The target was a DNA-binding Lrp family transcriptional regulator from Actinomycetes.

Target sequence (residues cited without a prefix): MVHAYILIQTEVGKAAAVAASIGEIAGVTKAEDVTGPYDVIVRAEANTVDELGRLVVARVQSVDGITRTLTCPVVNL

Starting antibody Fv (heavy chain H: and light chain L:, each numbered sequentially): VH: EVQLVQSGAEVKKPGESLKISCKGSGYTFTKHAIGWVRQMPGKGLEWMGIIYPGYDYIRYSPSFQGQVTISADKSISTAYLQWSSLKASDTAMYYCARGSGRRYPNFGFAYWGQGTLVTVSS VL: QSVLTQPPSVSGAPGQRVTISCTGSSSDIFSFGKFHWYQQLPGTAPKLLIYGNDERPSGVPDRFSGSKSGTSASLAITGLQSEDEADYYCQSYDFILQVKVFGGGTKLTVL

Here is the predicted structure of the unmutated complex.
């Protein structure tokens, strides 16, 4: 099981709608609209790094209103 | 404990206005969504729309956009469903349900109100 | 126009296993989503039975289980009991319209 945080920038005024849609994606465990340089912070999980990458590209980035994502995998040292 | 208590049954005539309520307790009202669900007599569940009372976000099903108004009063932890002019076809049971929270969006509707029966007849 | 299709009815004898399907109309709309299941006993509000495709809330017996494959979800009930006679609804999310959608419902009859 691998985990990541995904930092999301949205179109103006879209943070709440994007957070709501992201929360409906399988593999997403938390999605919050926030203040600061990003608009939504997401926690996600998958069985492998490759599955996590596909979650971000195929599922998260396809949600309407997203302008930029940054994926931060959790370090397990 | 988490509870959603809805206003009582209504008997109305076509053309009248109506506002029904759903009072939440046992949780932080502004941290969770309230969804509204219609069930016409003998029929299935229909999602009408959802409100996140903690910020100005309301989403309607296309079938209900412009037909009803969803709102909330955070000061009394209450969500509302409102018609400006009722039709006989609005006769149904109306449920409120607590939906996903902003932090925990994935739990479905775990808590339901008891329902408000609305009867619209001439 | 998104649709979640359920069989209108299913039946089984006590002790048997039944499944209820819930099939989304489009993979672009439903394949990434979570499916939830609700039980509605006659004259009562719906009750959450399964959330997040396969999770059981506290107090739901383990003879109820959920699964998902692509745009299809399935509710399985093993050890069927007379009290399981109810209407069952799936729910998912339309990612294009950004709204929640219920299936049409399935009436379960225990023979």
């Amino acid at each position: 099981m691998v985990h990541a945080y995904i930092l999301i920038q949205t179109e103006v005024g879209k943070a709440a709608a994007v957070a709501a849609s992201i929360g409906e994606i399988a593999g997403v465990t938390k999605a919050e609209d926030v203040t600061g340089p990003y608009d939504v912070i997401v926690r996600a999980e998958a069985n492998t790094v490759d599955e996590l990458g596909r979650l971000v590209v195929a599922r998260v980035q396809s949600v309407d209103g997203i302008t930029r994502t940054l994926t931060c995998p959790v370090v397990n040292l | 404990e988490v509870q959603l208590v809805q206003s009582g049954a209504e008997v109305k005539k076509p053309g009248e206005s109506l506002k029904i309520s759903c009072k939440g307790s046992g949780y932080t009202f502004t941290k969770h969504a309230i969804g509204w669900v219609r069930q016409m007599p003998g029929k299935g569940l229909e999602w009408m729309g959802i409100i996140y009372p903690g910020y100005d976000y309301i989403r309607y099903s296309p079938s209900f956009q412009g037909q009803v108004t969803i709102s909330a009063d955070k000061s009394i932890s209450t969500a509302y469903l409102q018609w400006s002019s009722l039709k006989a076809s609005d006769t149904a049971m109306y449920y409120c349900a607590r939906g996903s929270g902003r932090r925990y969006p994935n739990f479905g509707f775990a808590y339901w109100g008891q329902g408000t029966l609305v009867t619209v007849s001439s | 126009q998104s649709v979640l299709t359920q069989p209108p009815s299913v039946s089984g004898a006590p002790g048997q296993r039944v499944t209820i399907s819930c099939t989304g109309s489009s993979s672009d709309i439903f394949s990434f989503g979570k499916f939830h299941w609700y039980q509605q006993l006659p004259g009562t509000a719906p009750k959450l039975l399964i959330y997040g495709n396969d999770e059981r809330p506290s107090g739901v017996p383990d003879r109820f289980s959920g699964s998902k494959s692509g745009t299809s979800a399935s509710l399985a009930i093993t050890g069927l009991q007379s009290e399981d006679e109810a209407d069952y609804y799936c729910q998912s999310y339309d990612f294009i319209l950004q709204v929640k959608v219920f299936g049409g419902g399935t009436k379960l009859t225990v023979l």

All structures and outcomes described here were computed from predictions of the binding interface, and none was measured.

## Mutant 1

It seemed from the prediction that H:Y55L + H:N106E + L:Y93R left affinity lower. L:Y93 had hydrogen-bonded to S21 and rested against S21 and E24, H:Y55 had covered A16, and H:N106 had grazed G23 and E24. The mutant could not be placed reliably on the target. Losing the aromatic rings, or bringing a glutamate near E24, may have been responsible.

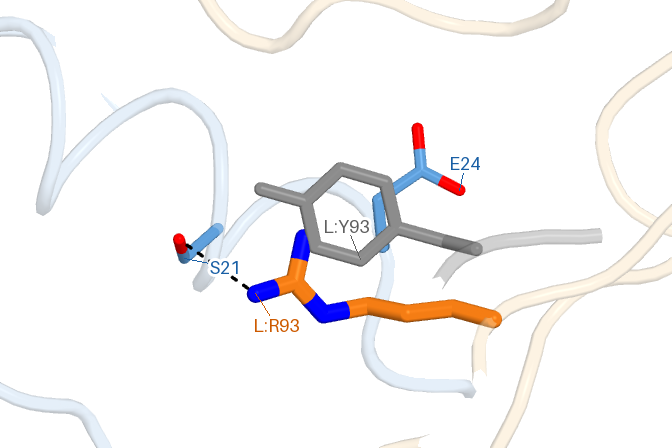
L:Y93R beside S21 and E24, with the old side chain gray, the new one orange and target residues blue. In every panel, a dashed line is a polar contact in that particular model; some don't hold up in repeat predictions, and the text doesn't count them.

## Mutant 2

Against the working design, still the starting antibody, H:R103W + L:F32Q + L:G33H likely lost on predicted binding. H:R103 had formed a salt bridge with E32, while L:F32 had leaned on R59 and shared a backbone hydrogen bond with A26. L:G33 had skimmed E24 and A26, where histidine may have been too bulky, but no dependable pose emerged to show this.

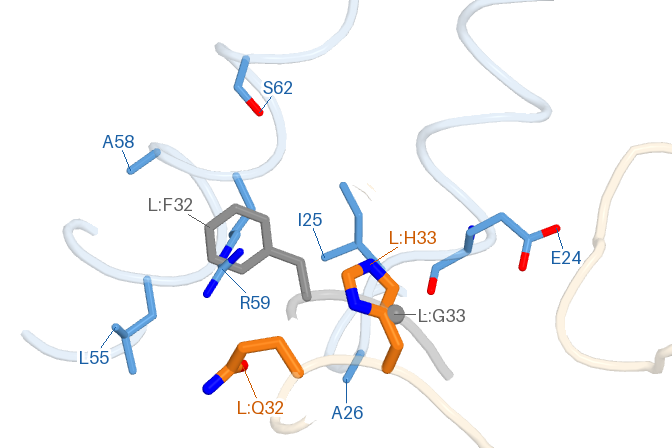
L:F32Q + L:G33H with target residues including E24, A26 and R59.

## Mutant 3

There was reason to expect that H:Y57I + H:R103N + L:N53P made binding neither stronger nor weaker. Isoleucine retained the contacts with A16 and A17, and proline gave up only a faint touch on A26. H:N103 lost the salt bridge but stayed against E32 and gained a backbone hydrogen bond with A31, perhaps an even exchange. The mutations were not kept.

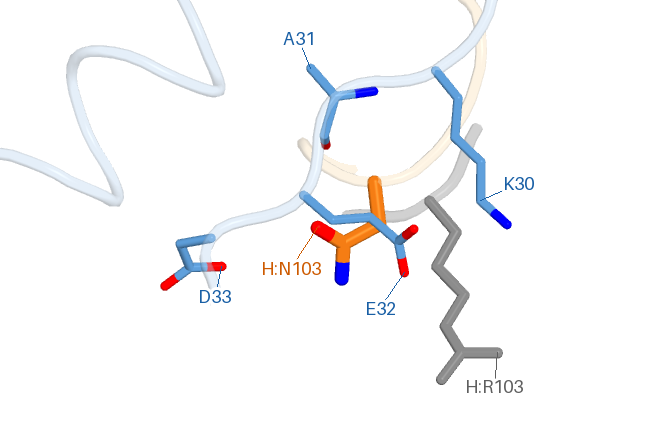
H:R103N beside the target stretch from K30 to D33.

## Mutant 4

The computed outcome of H:R102L + H:R103I + L:F95Y was a loss of binding. H:R102 and H:R103 had paired with D33 and E32 respectively, and L:F95 had lain against E24 and I25. Aliphatic side chains cannot balance such acidic groups, but with the pose uncertain, their effect could not be separated from that of the added hydroxyl.

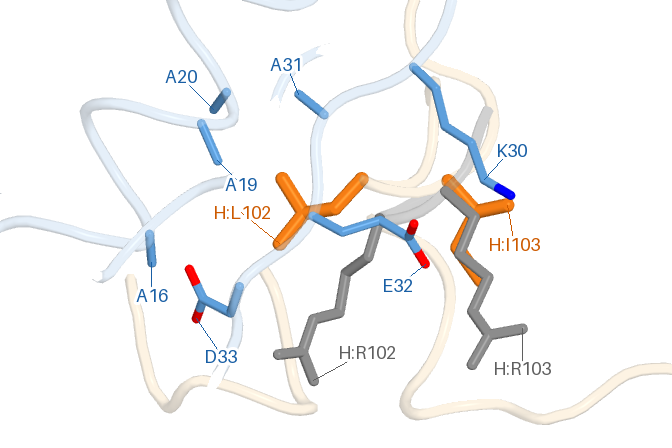
H:R102L + H:R103I with target residues including A16, E32 and D33.

## Mutant 5

The modelled grip of H:Y55D + H:R103S + L:Q98K neither tightened nor loosened. The antibody shifted, setting H:D55 against G13 and K14 rather than A16, and H:Y52 against A17. L:Q98K replaced a hydrogen bond to S21 with a salt bridge to D64, while H:R103S surrendered the bridge to E32. Gains and losses may have cancelled, and the working design stood.

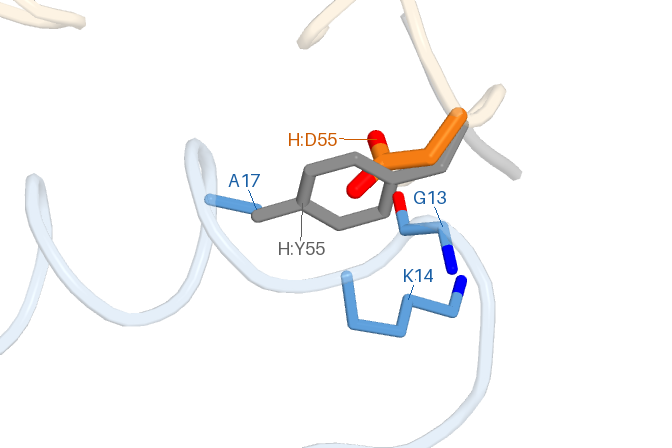
H:Y55D near G13, K14 and A17, with the old binder laid onto the new pose.

## Mutant 6

H:Y57L had no real effect on predicted binding. Tyrosine had spanned A16 and A17 on the target helix, whereas leucine reached only A17. Elsewhere, H:R103 approached the similarly charged K30. Alanines offer little more than methyl groups, so a smaller nonpolar partner apparently sufficed. The tyrosine was retained.

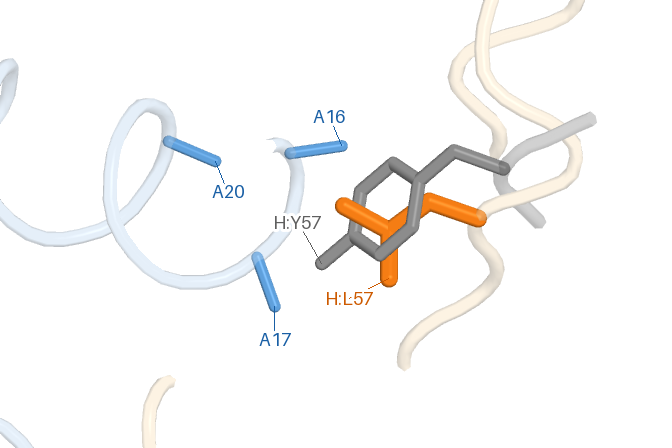
H:Y57L beside A16, A17 and A20.

## Mutant 7

It appeared that L:Y93W + L:F95Y + L:Q98V left computed affinity lower. L:Y93 and L:Q98 had hydrogen-bonded to S21, with L:F95 alongside on E24 and I25. Valine has no side-chain hydrogen-bonding group, and the enlarged aromatics may have fitted poorly. Without a trustworthy structure for the mutant, both explanations remained conjecture.

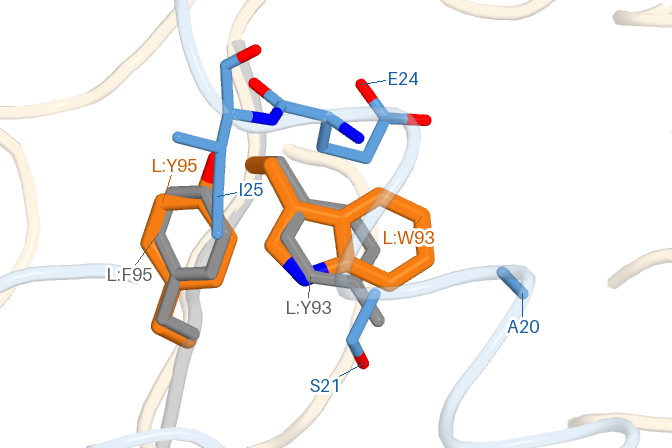
L:Y93W + L:F95Y near A20, S21, E24 and I25, with the mutant laid onto the earlier pose.

## Mutant 8

Compared with the working design, H:P105N + L:N53M + L:K100Y likely lost on modelled binding. H:P105 had nestled against G23 and K30, L:N53 had brushed A26, and L:K100 had formed a salt bridge with E24. No clear binding mode was found. A less rigid loop and the missing positive charge were both plausible causes.

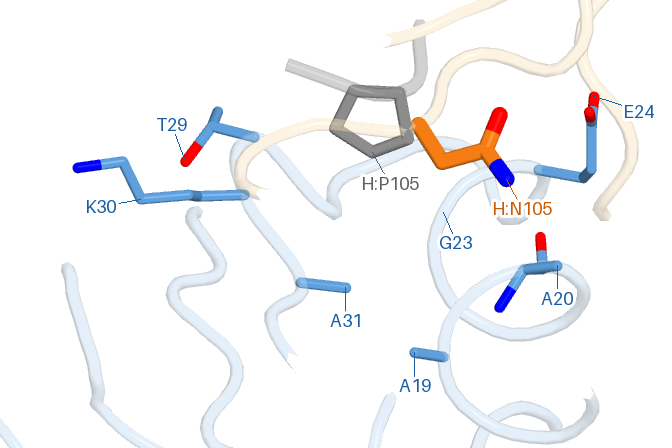
H:P105N near G23, T29 and K30, with the mutant superimposed on the earlier pose.

## Mutant 9

H:Y57F was expected to make binding neither stronger nor weaker. Like leucine, phenylalanine held on to A17 and let go of A16. This suggested that neither the tyrosine hydroxyl nor the reach to A16 contributed much, and the mutation was not adopted.

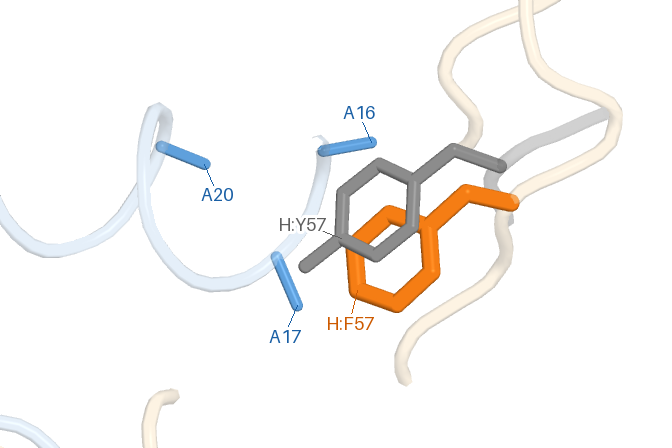
H:Y57F alongside A16, A17 and A20.

## Mutant 10

The predicted outcome of H:Y55D was a gain in binding. Tyrosine had rested on A16, but aspartate made no persistent contact, while in the other chain L:F32 picked up target residue L55. These contacts did not readily explain the gain, which had not appeared when the same mutation had company in mutant 5. H:Y55D entered the working design.

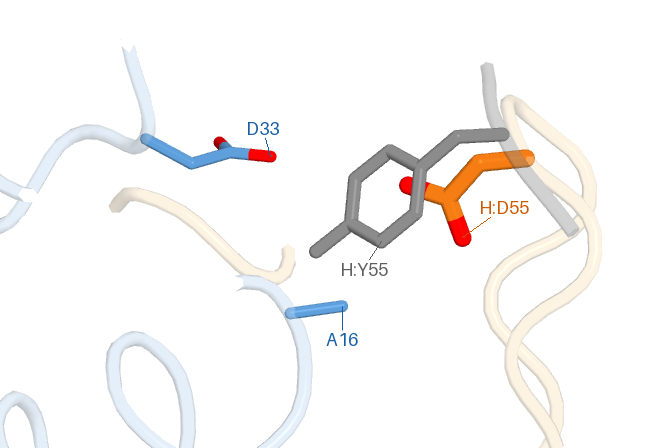
H:Y55D with A16 and D33.

## Mutant 11

With H:N106G + H:F107R + L:Q98K, the computed grip on the target tightened. L:Q98 had by now only skirted S21, V63 and D64, whereas lysine formed a salt bridge with D64, as in mutant 5. Glycine gave up the hydrogen bonds to G23 and E24 that H:N106 made in the working design, and neither H:F107 nor H:R107 steadily touched the target. L:F32 lost its contact with target residue L55.

The new charge pair was the most visible explanation, although its contribution was not isolated. All three mutations were carried forward.

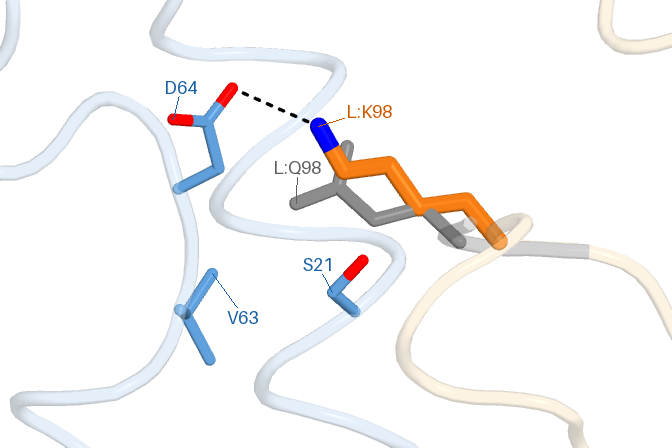
L:Q98K beside S21, V63 and D64.

## Mutant 12

L:G33F + L:F95H + L:K98S weakened predicted binding. Serine abandoned the D64 salt bridge, and L:H95 left E24 and I25 for glancing contacts with R59 and S62. The new L:F33 ring settled against E24, I25 and R59, but covering that patch from another loop apparently did not repay the losses.

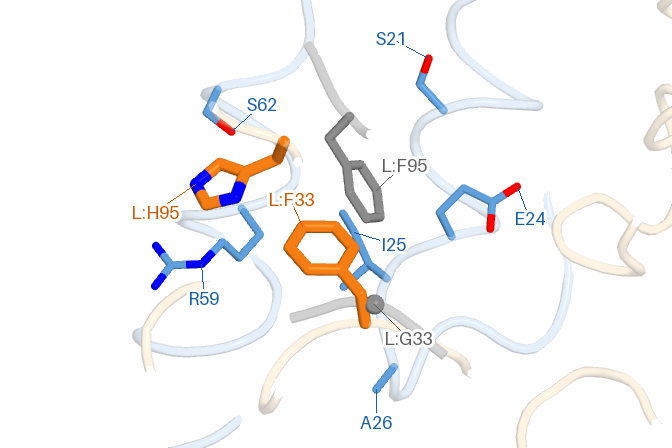
L:G33F + L:F95H with target residues including E24, I25, R59 and S62.

## Mutant 13

It seemed that H:G101S + L:F32Y + L:I96S left modelled affinity higher. L:Y32 preserved the backbone hydrogen bond with A26 and the contact with R59, though not that with I25. The other two positions had no lasting target contact before or after.

More changed elsewhere. H:R103 settled against K30, bonded to the A31 backbone and regained its E32 salt bridge, while H:D55 lost its unfavorable closeness to D33 and H:P105 left T29. The benefit may therefore have been indirect, and could not be assigned to one mutation. All three joined the working design.

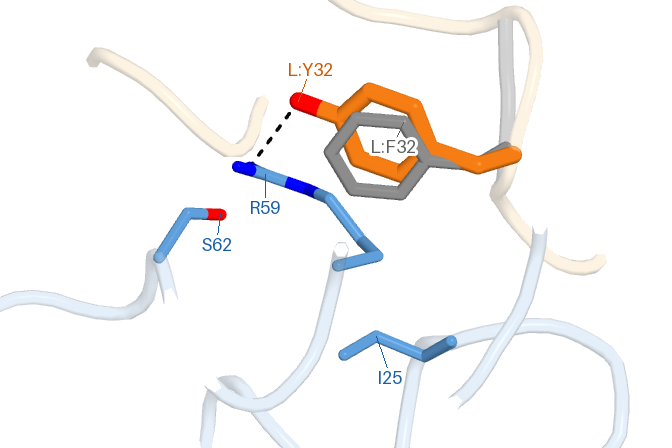
L:F32Y near I25, R59 and S62.

## Mutant 14

Set against the working design, L:H36R likely lost on computed binding. Histidine had scarcely reached E24, and arginine formed a salt bridge with it, but H:R102 lost its hydrogen bond to the A16 backbone. Since E24 already had a partner in L:K100, another cation may have added too little to offset that disturbance.

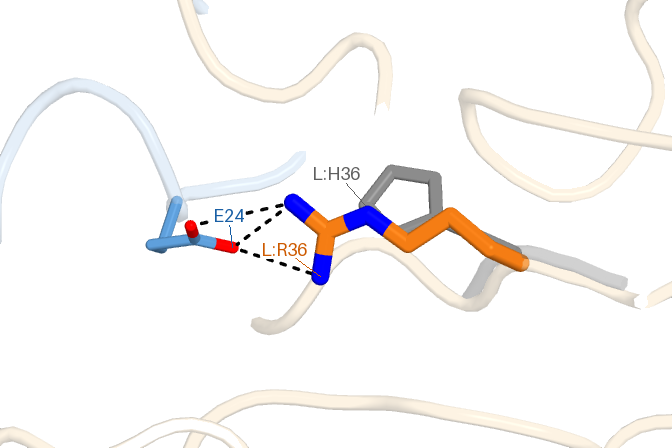
L:H36R beside E24.

## Mutant 15

There was reason to expect that H:D55S + H:R102E + H:R103S made binding weaker. H:R102 had bonded to the A16 backbone and lain against A19. Glutamate instead made hydrogen bonds with the backbone of A31 and D33, putting its negative charge near that of D33. H:S103 kept only a hydrogen bond to E32, and H:S55 hardly met A16, where H:D55 had come to rest. Repulsion and lost helix contacts may both have contributed.

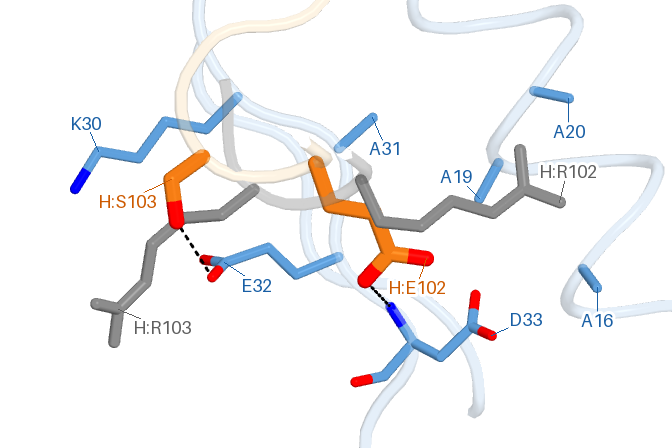
H:R102E + H:R103S with A16, A19, A20 and the stretch from K30 to D33.

## Mutant 16

The predicted grip of the H:R102K mutant loosened. Lysine left A16 and A19 for A31, E32 and D33, forming a salt bridge with D33. Meanwhile H:R103 lost its hold on A31 and E32, and H:D55 drew near the like charge of D33. Positive charge alone thus seemed insufficient, and arginine's longer reach and guanidinium group may have better suited the helix backbone.

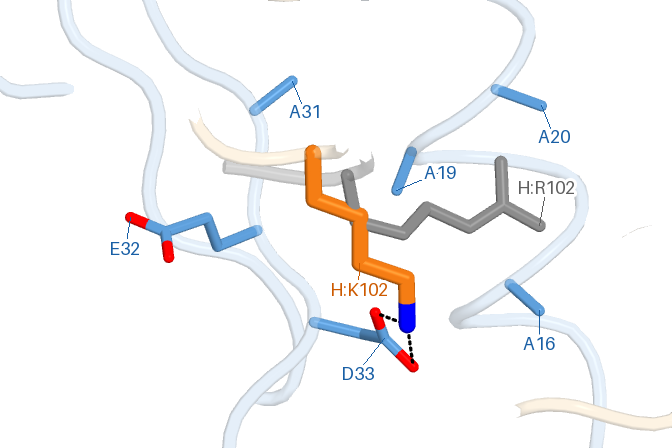
H:R102K with target residues including A16, A19, E32 and D33.

## Mutant 17

L:K34F had no appreciable effect on modelled binding. Lysine had hydrogen-bonded to the backbone of G23, E24 and V28, whereas phenylalanine kept only the packing against E24, I25 and A26. H:R103 also lost its bonds to A31 and E32, while H:R102 gained contact with A20. Burial of the ring may have compensated, but the contacts did not fully explain the tie. The lysine stayed.

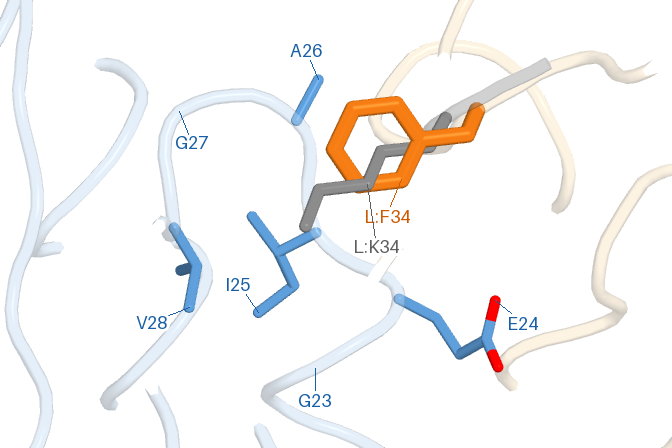
L:K34F along the target stretch from G23 to V28.

## The final design

The best design was mutant 13, predicted to bind far better than the starting antibody. It carried H:Y55D + H:G101S + H:N106G + H:F107R + L:F32Y + L:I96S + L:Q98K.

Final sequence: VH: EVQLVQSGAEVKKPGESLKISCKGSGYTFTKHAIGWVRQMPGKGLEWMGIIYPGDDYIRYSPSFQGQVTISADKSISTAYLQWSSLKASDTAMYYCARGSSRRYPGRGFAYWGQGTLVTVSS VL: QSVLTQPPSVSGAPGQRVTISCTGSSSDIFSYGKFHWYQQLPGTAPKLLIYGNDERPSGVPDRFSGSKSGTSASLAITGLQSEDEADYYCQSYDFSLKVKVFGGGTKLTVL

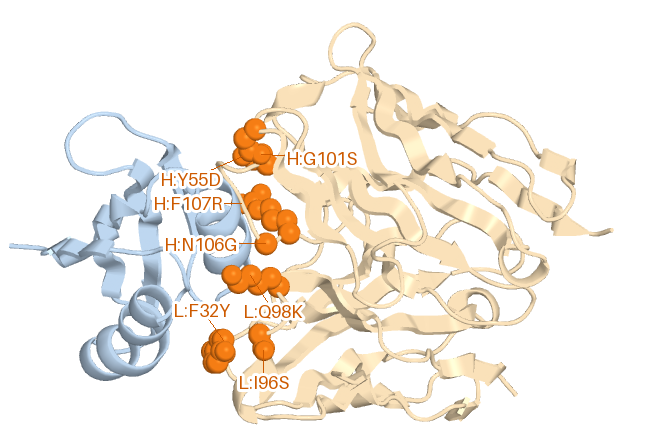
The whole final complex, with the target pale blue, the binder pale orange and side chains that differ from the start as orange spheres.

## What the predictions favored

On the light chain, the predictions favored lysines facing acidic residues, L:K98 at D64 and L:K100 at E24. Around them, the aromatics L:Y32, L:Y93 and L:F95 covered S21, E24, I25 and R59. Support for these choices came from combined mutations, so their individual worth remained uncertain. L:K34 lay along the E24 to A26 segment, where phenylalanine served about equally well.

On the heavy chain, the clearest preferences were for H:R102, reaching the A16 backbone, and for H:D55 in place of tyrosine. H:Y57 seemed to need only nonpolar surface against the helix alanines. H:R103, H:Y104 and H:P105 gathered around K30, although the H:R103 salt bridge to E32 could be lost without a net predicted penalty.

The predictions argued against replacing H:R102, even with lysine, against adding L:R36 beside E24, and against remodelling L:Y93 or L:F95 together with other contact residues. A new salt bridge was no guarantee of better predicted binding when it came at the expense of established contacts.